# Editing a nanobody against a ChlI/MoxR AAA lid domain-containing protein

Target, a ChlI/MoxR AAA lid domain-containing protein or one domain of it: MSLVSISVRSAQDAAEAYVLSRRKSPVLSTAMAIRAIRTLLPKCQSTDRELADMVASAAIHRGLSVSFDGADRGEVRVPHEL

Starting nanobody (VHH): EVQLVESGGGVVQPGGSLRLSCAASGFTSPPRSMYWYRQAAGIERELIASIYRDGSTYYVDSVKGRFTISRDNSENTMYLQMNSLRAEDTGLYYCAALARPSPSAPPSIYRPYWGQGTLVTVSS

Here is the predicted structure of the unmutated complex.
């Protein structure tokens, strides 16, 4: 069994580990966090929005400020169907 | 000056319901996202539900189907409707928000804010 088969909890764990490793940063960049997570977990199926939310939640838990500076834009995914 | 104030906690029997409120004041714009955390004795604070500016929501598996997070459209107030309460739901419930610290801050920057907690006790 490869490490990549623990994908969903692995993304949550990766987000938490990333935030912890950056806990001295004045502001945590979601763009950089997502890039780091996808580098570590290239088969991650989470959307950028979901990863940004995992990162934001971990940052809130540790009292860190967050910059939503990636492609996630913080919007809900809205289907472009009528 | 920025404040989050929780209310609505209390003692309830198993299977009962409670509705928690979180009143946000002092923000110059609505929070981007708001959160409910809970902390049982001797355990780390855990996220249980989130609501975002566009109304989308998230729940952890242990409360999914029993708890509902919502926001008042005309006020900066968030709610948590808790149904089918269990003894393991006992704990301090905290409101948290990500919001802009000031109009002069860079537009992508959000800061965490926390309330003081409201106690929920589920006991027979």
């Amino acid at each position: 069994m490869s490490l990549v088969s623990i994908s969903v909890r692995s993304a949550q764990d990766a987000a938490e580990a990333y935030v912890l490793s950056r806990r001295k940063s004045p502001v945590l960049s979601t763009a950089m966090a997502i890039r780091a997570i996808r580098t570590l977990l290239p088969k991650c199926q989470s959307t950028d929005r979901e990863l940004a939310d995992m990162v934001a939640s971990a940052a809130i838990h540790r009292g860190l400020s967050v910059s939503f500076d990636g492609a996630d834009r913080g919007e809900v995914r809205v289907p472009h169907e009528l | 000056e920025v404040q989050l104030v929780e209310s609505g906690g209390g003692v309830v029997q198993p299977g009962g319901s409670l509705r928690l409120s979180c009143a946000a004041s002092g923000f110059t714009s609505p929070p981007r996202s708001m959160y409910w955390y809970r902390q049982a004795a001797g355990i780390e604070r855990e996220l249980i539900a989130s609501i975002y500016r566009d109304g989308s929501t998230y729940y952890v598996d242990s409360v999914k189907g029993r708890f509902t997070i919502s926001r008042d459209n005309s006020e900066n107030t968030m709610y948590l409707q808790m149904n089918s309460l269990r003894a393991e739901d006992t704990g301090l419930y905290y409101c948290a928000a990500l919001a802009r610290p000031s109009p002069s801050a860079p537009p992508s920057i959000y800061r965490p804010y926390w309330g003081q907690g409201t106690l929920v006790t589920v006991s027979s």

The site on the target joined a helical face, carrying Arg49, Asp53, Ser57 and Ile60, to a loop running from Gly63 through Phe68. The starting binder met the charged end of the helix with CDR2, approached its other end with CDR1 and framework residues, and laid CDR3 along the loop.

All structures were computer models, and all effects on binding were predicted by scoring them, not measured. Numbering is sequential along each chain and follows no antibody scheme. Each variant was built from, and compared with, the parent, meaning the best design up to that point.

## 1. Y52E+L98E

Y52E+L98E, in CDR2 and CDR3, had a strongly negative predicted effect. In the parent, Tyr52 lay against target Arg49 and Asp53 and hydrogen-bonded to the latter, while Leu98 covered target Ile60 and Phe68. The variant could not be placed reliably. Carboxylates would plausibly suit neither an acidic neighbor nor a hydrophobic patch, but the two edits were not separated.

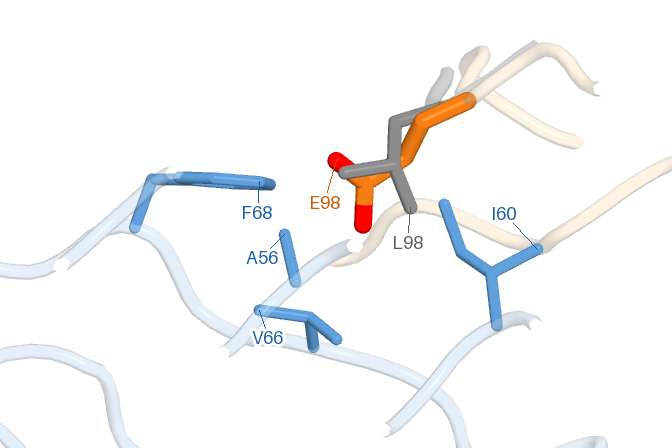
L98E with target Ala56, Ile60, Val66 and Phe68; close-ups show the old side chain in gray, the new one in orange and target residues in blue. Here and below, any dashes link polar atoms that lie close in one sampled model; the text follows the consensus of the predictions, so the two can differ.

## 2. Y110I

With Y110I in CDR3, computed binding went down. Binder Tyr110 had paired its backbone with target Val66 and rested its ring on target Phe68. No dependable binding geometry emerged for the variant, so the explanation remained an inference: a short, branched side chain may be a poor substitute for a broad aromatic face.

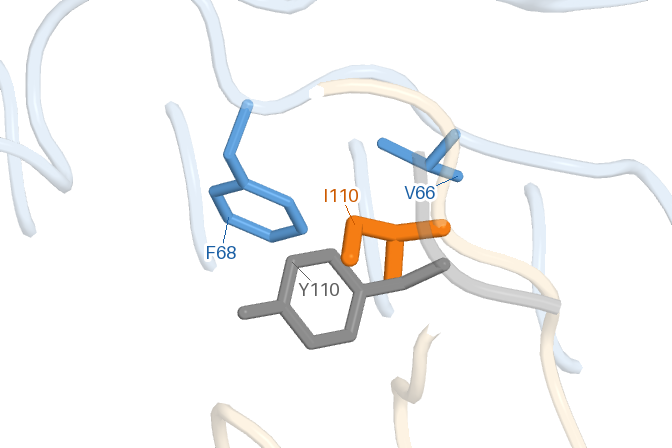
Y110I beside target Val66 and Phe68.

## 3. S108D

The CDR3 edit S108D was about neutral by the score, and the parent was retained. Like serine, the aspartate hydrogen-bonded to target Ser67 and paired its backbone with target Phe68. Binder Leu98 also reached target Val66. The position appeared to tolerate a negative charge when those hydrogen bonds survived.

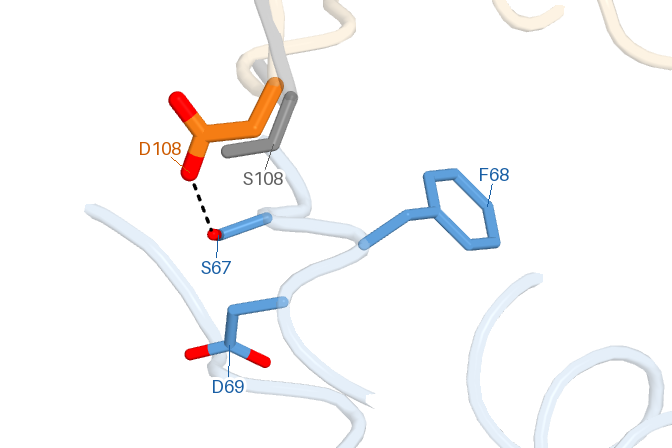
S108D with target Ser67, Phe68 and Asp69.

## 4. A96F

A96F, at the base of CDR3, was expected to reduce affinity. The alanine had only grazed target Ile60, and the phenylalanine variant gave no trustworthy model of the complex. A light contact does not necessarily mean spare room, and the ring may have been too large for the space.

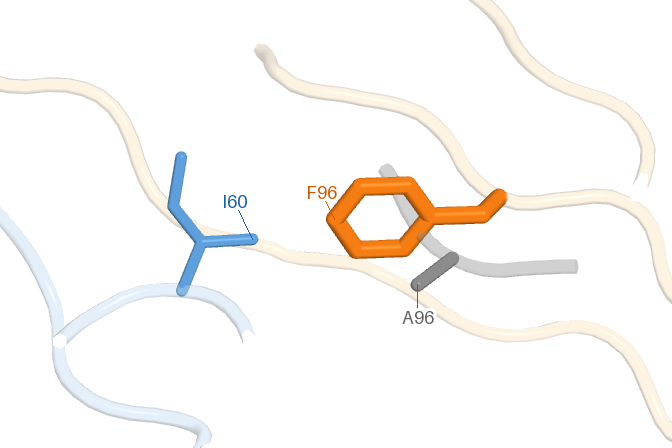
A96F next to target Ile60.

## 5. Y110L+P112R

The CDR3 pair Y110L+P112R was far inferior by the score. It removed both the ring that met target Phe68 and the proline that nestled against target Ile60, Gly63 and Leu64. The new contacts could not be established. A long, charged arginine seemed ill suited to that nonpolar corner, although either edit could have caused the decline.

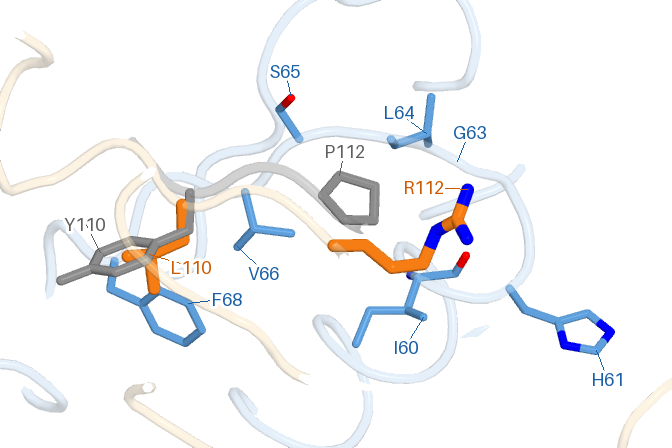
Y110L+P112R with target Ile60, His61, Gly63, Leu64, Ser65, Val66 and Phe68.

## 6. D54E

Computed binding hardly moved with D54E in CDR2. The longer glutamate preserved the salt bridge to target Arg49 and added packing against it. Elsewhere, binder Tyr37 exchanged a hydrogen bond to target Ser57 for one to the backbone of target His61, and binder Ser56 lost its bond to target Arg49. These and other small shifts apparently balanced out, and the edit was not kept.

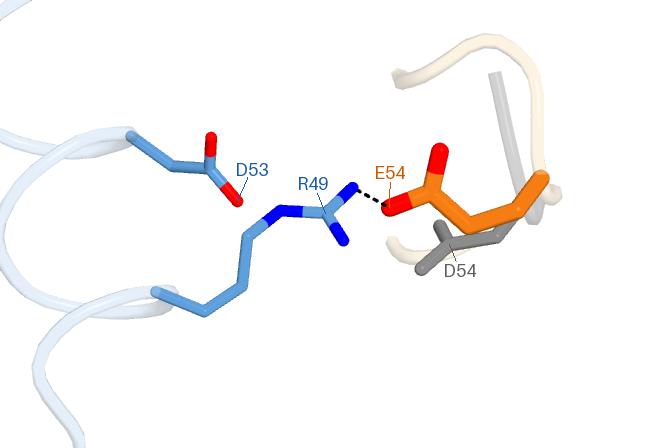
D54E near target Arg49 and Asp53, with the old binder superimposed on the new pose.

## 7. Y52F+S56Y

Y52F+S56Y, both in CDR2, had essentially no predicted effect and was set aside. Binder Phe52 still touched target Asp53 but lacked the hydroxyl to bond with it. Binder Tyr56 leaned on target Arg49, where serine had made a hydrogen bond, and binder Leu98 gained contact with target Val66. Either the lost polar bonds mattered little or the new packing compensated for them.

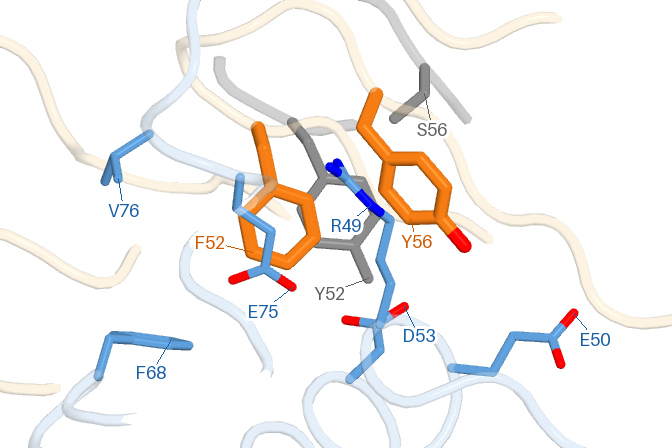
Y52F+S56Y with target Arg49, Glu50, Asp53 and nearby residues.

## 8. D54S

D54S left predicted affinity about level, so the parent stayed. The salt bridge to target Arg49 became a hydrogen bond from serine, and binder Trp114 gained a bond to the backbone of target Ile60. Since aspartate, glutamate and serine all fared alike, a polar partner for the arginine seemed sufficient, charged or not.

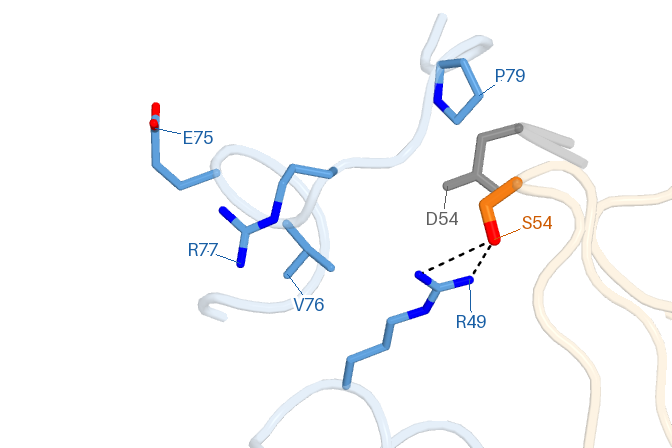
D54S with target Arg49, Glu75, Val76, Arg77 and Pro79.

## 9. R32E+P112Y

For R32E+P112Y, in CDR1 and CDR3, computed binding went down sharply. Binder Arg32 had lain against target Phe68, and binder Pro112 against target Ile60, Gly63 and Leu64. The variant's placement was too uncertain to read contacts from. Reversing a charge and forcing a bulky ring into the proline's niche were both plausible causes.

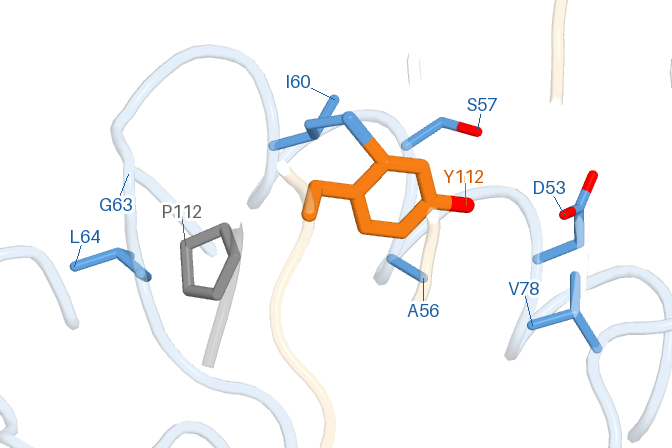
P112Y with target Ile60, Gly63, Leu64 and surrounding residues.

## 10. S108T

S108T was expected to enhance affinity and became the parent. Threonine kept the hydrogen bond to target Ser67 and the backbone pairing with target Phe68, and it added packing against both. Its extra methyl group probably improved the fit without sacrificing the hydroxyl. In the binder framework, Tyr37 gained contact with target His61 and lost a hydrogen bond to target Ser57.

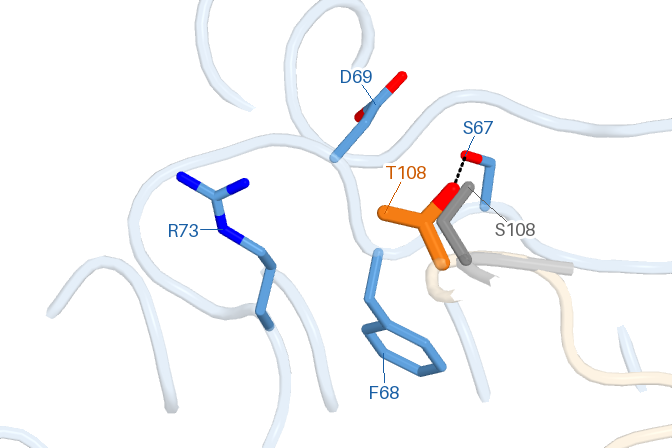
S108T beside target Ser67, Phe68, Asp69 and Arg73.

## 11. L98F+P112G

The predicted effect of L98F+P112G was negative. Binder Phe98 reached target Ala56 and Val66 in addition to Ile60 and Phe68, and binder Arg32 formed a salt bridge with target Asp72. Glycine, however, kept only a faint touch on target Ile60, giving up the proline's wider contact. Lost packing and a looser CDR3 backbone may have outweighed the gains, though the phenylalanine could not be cleared of blame.

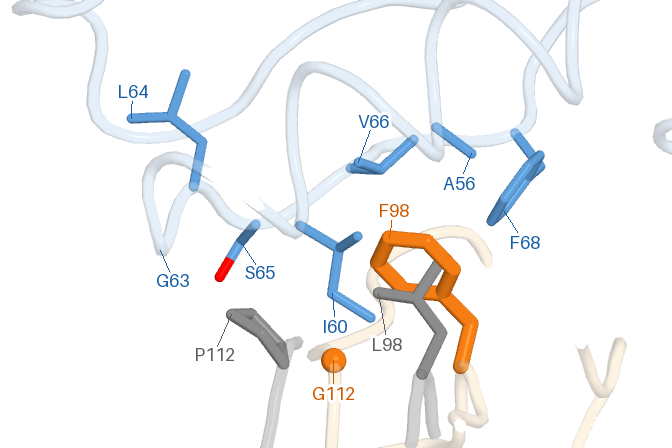
L98F+P112G with target Ala56, Ile60, Gly63, Leu64, Ser65, Val66 and Phe68.

## 12. R53Q+Y110F

R53Q+Y110F was roughly equal to the parent by the score and was not carried forward. Binder position 53, in CDR2, made no lasting target contact with either side chain. Binder Phe110 preserved the backbone bond to target Val66 and the contact with target Phe68, suggesting that the ring mattered more than the tyrosine hydroxyl.

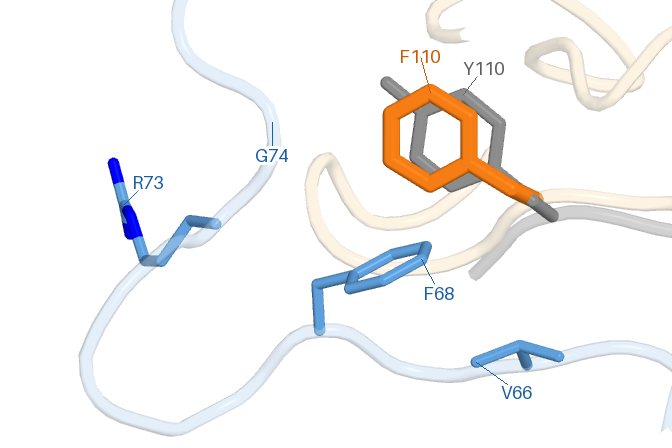
Y110F with target Val66, Phe68, Arg73 and Gly74.

## 13. R111N

With R111N in CDR3, computed binding went up. The arginine had only brushed target Ser65, whereas asparagine hydrogen-bonded to it. A short amide probably suited the close spacing between CDR3 and the target loop better than a long, flexible side chain. The parent now carried S108T+R111N.

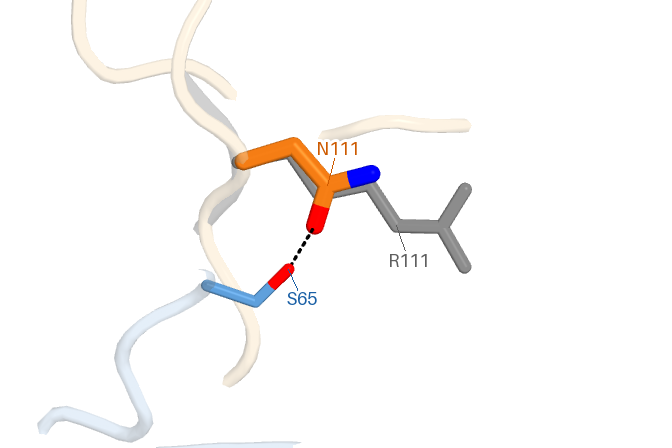
R111N next to target Ser65.

## 14. T108G

T108G was inferior to the parent by the score. Glycine retained the backbone bond to target Phe68 but lost the hydrogen bond to target Ser67, along with threonine's packing across target Ser67, Phe68 and Asp69. Backbone pairing therefore seemed to supply only part of this position's contribution.

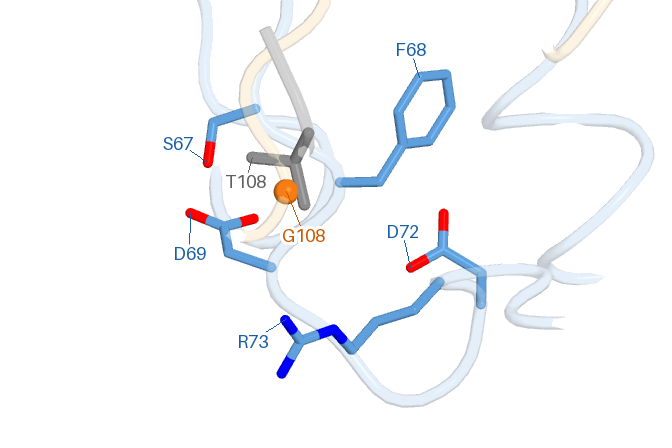
T108G with target Ser67, Phe68, Asp69, Asp72 and Arg73.

## 15. T108H

T108H had a negative predicted effect. Histidine kept only the backbone bond to target Phe68, as glycine had, and a new contact between binder Arg32 and target Arg73 did not make up the difference. Although histidine can form hydrogen bonds, its ring apparently had the wrong size or geometry to engage target Ser67.

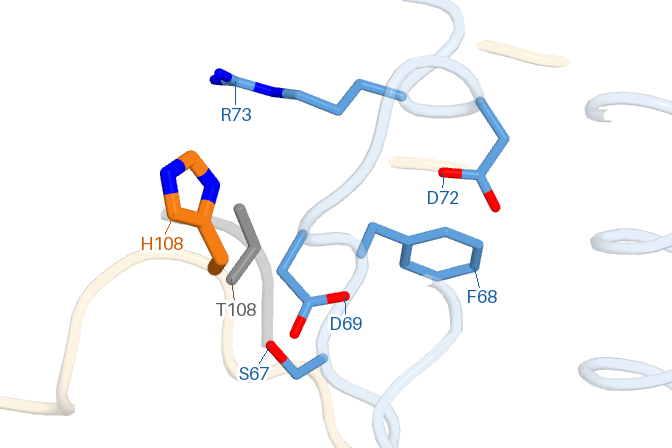
T108H among target Ser67, Phe68, Asp69, Asp72 and Arg73.

## 16. I109N

I109N, in CDR3, was expected to leave affinity about unchanged, and the parent stood. Isoleucine's packing against target Val27 and Ser67 gave way to a hydrogen bond with that serine, while binder Thr108 picked up contact with target Arg73. Nonpolar and polar contacts looked like an even trade here.

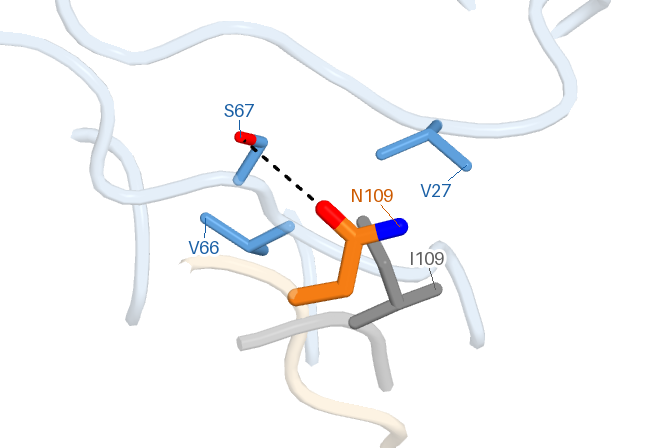
I109N with target Val27, Val66 and Ser67.

## 17. Y35I

The CDR1 edit Y35I sent computed binding down. Tyrosine had sat against target Ile60, which the new isoleucine scarcely reached. The binder also shifted on the target, and its framework Leu47 met target Ser57. Hydrophobicity alone seemed insufficient, and the ring's reach may have helped set the binder's orientation.

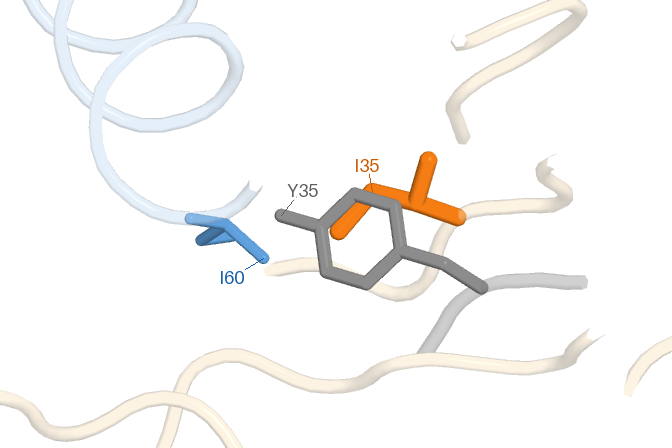
Y35I beside target Ile60.

## 18. R32Y+T108N

R32Y+T108N was far superior by the score. Where arginine had contacted only target Phe68, binder Tyr32 covered target Ala56 and Phe68 and hydrogen-bonded to target Asp53. Binder Asn108 preserved the bonds to target Ser67 and the Phe68 backbone, though its packing narrowed to that phenylalanine. Binder Ile109 lost contact with target Val27.

Tyrosine looked well matched to a spot where nonpolar surface borders an acid, offering a ring to one and a hydroxyl to the other. Neither edit was tried alone, however, so the credit belonged to the pair. The parent became R32Y+S108N+R111N relative to the start.

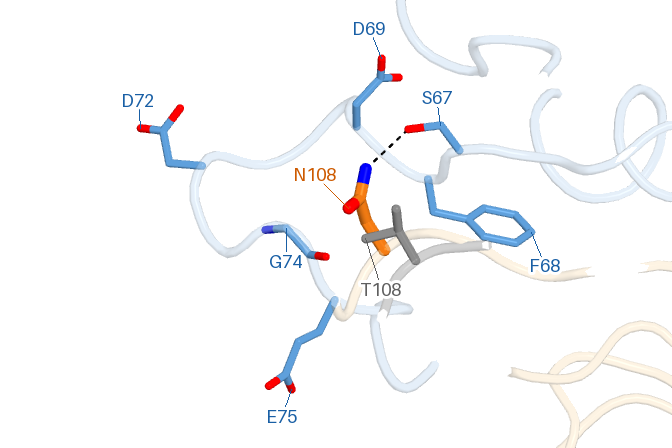
T108N with target Ser67, Phe68, Asp69, Asp72, Gly74 and Glu75.

## 19. Y110V

Y110V was expected to reduce affinity. Valine held the backbone bond to target Val66 and touched target Val66 and Phe68, but lost the tyrosine's contact with target Val76. Binder Arg45 and Ser56 also lost hydrogen bonds to target His61 and Arg49, respectively, and binder Leu98 parted from target Val66. Together with the isoleucine, leucine and phenylalanine variants, this pointed to a preference for an aromatic ring.

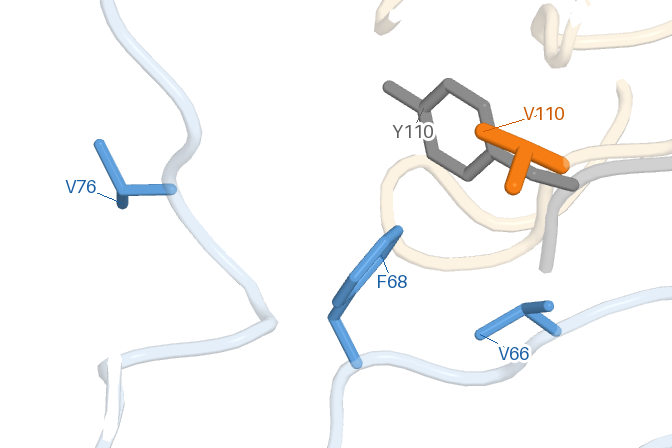
Y110V with target Val66, Phe68 and Val76.

## Final design

The best design was variant 18, carrying R32Y+S108N+R111N. Its modelled interface was confident, and it was far superior to the start by the score.

Final sequence: EVQLVESGGGVVQPGGSLRLSCAASGFTSPPYSMYWYRQAAGIERELIASIYRDGSTYYVDSVKGRFTISRDNSENTMYLQMNSLRAEDTGLYYCAALARPSPSAPPNIYNPYWGQGTLVTVSS

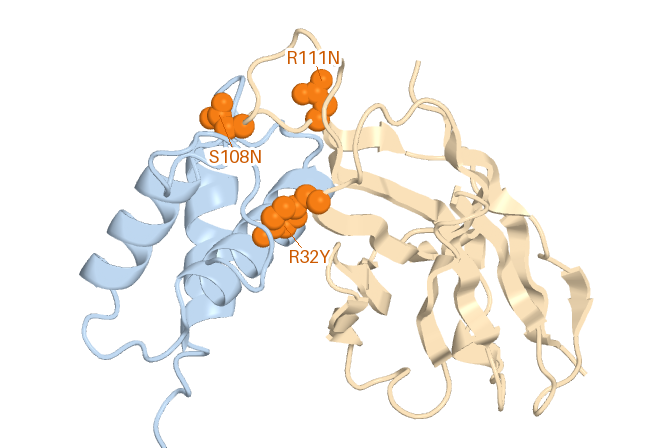
The whole final complex, with the target in pale blue, the binder in pale orange and the side chains changed by R32Y+S108N+R111N as orange spheres.

## What the target wants from a binder

The predictions favored a nonpolar core over target Ile60 and Phe68, built from binder Tyr35, Leu98, Pro112, Trp114 and an aromatic ring at 110, with a small residue at 96. The best design extended this core with Tyr32, which also bonded to target Asp53, although that edit was assessed only alongside T108N.

Along the target loop, they favored backbone pairing from binder positions 108 and 110, supported by compact polar side chains: threonine or asparagine at 108 for target Ser67, and asparagine at 111 for target Ser65. Binder position 109 and the CDR2 contacts around target Arg49 were more permissive, accepting several edits without predicted gain.

The predictions disfavored aliphatic replacements for the rings at binder positions 35 and 110, a bulky ring at 96, and residues at 108 that lost the bond to target Ser67. Glutamates at binder positions 52 and 98, and every replacement of Pro112, also fared poorly, though that evidence came only from paired edits.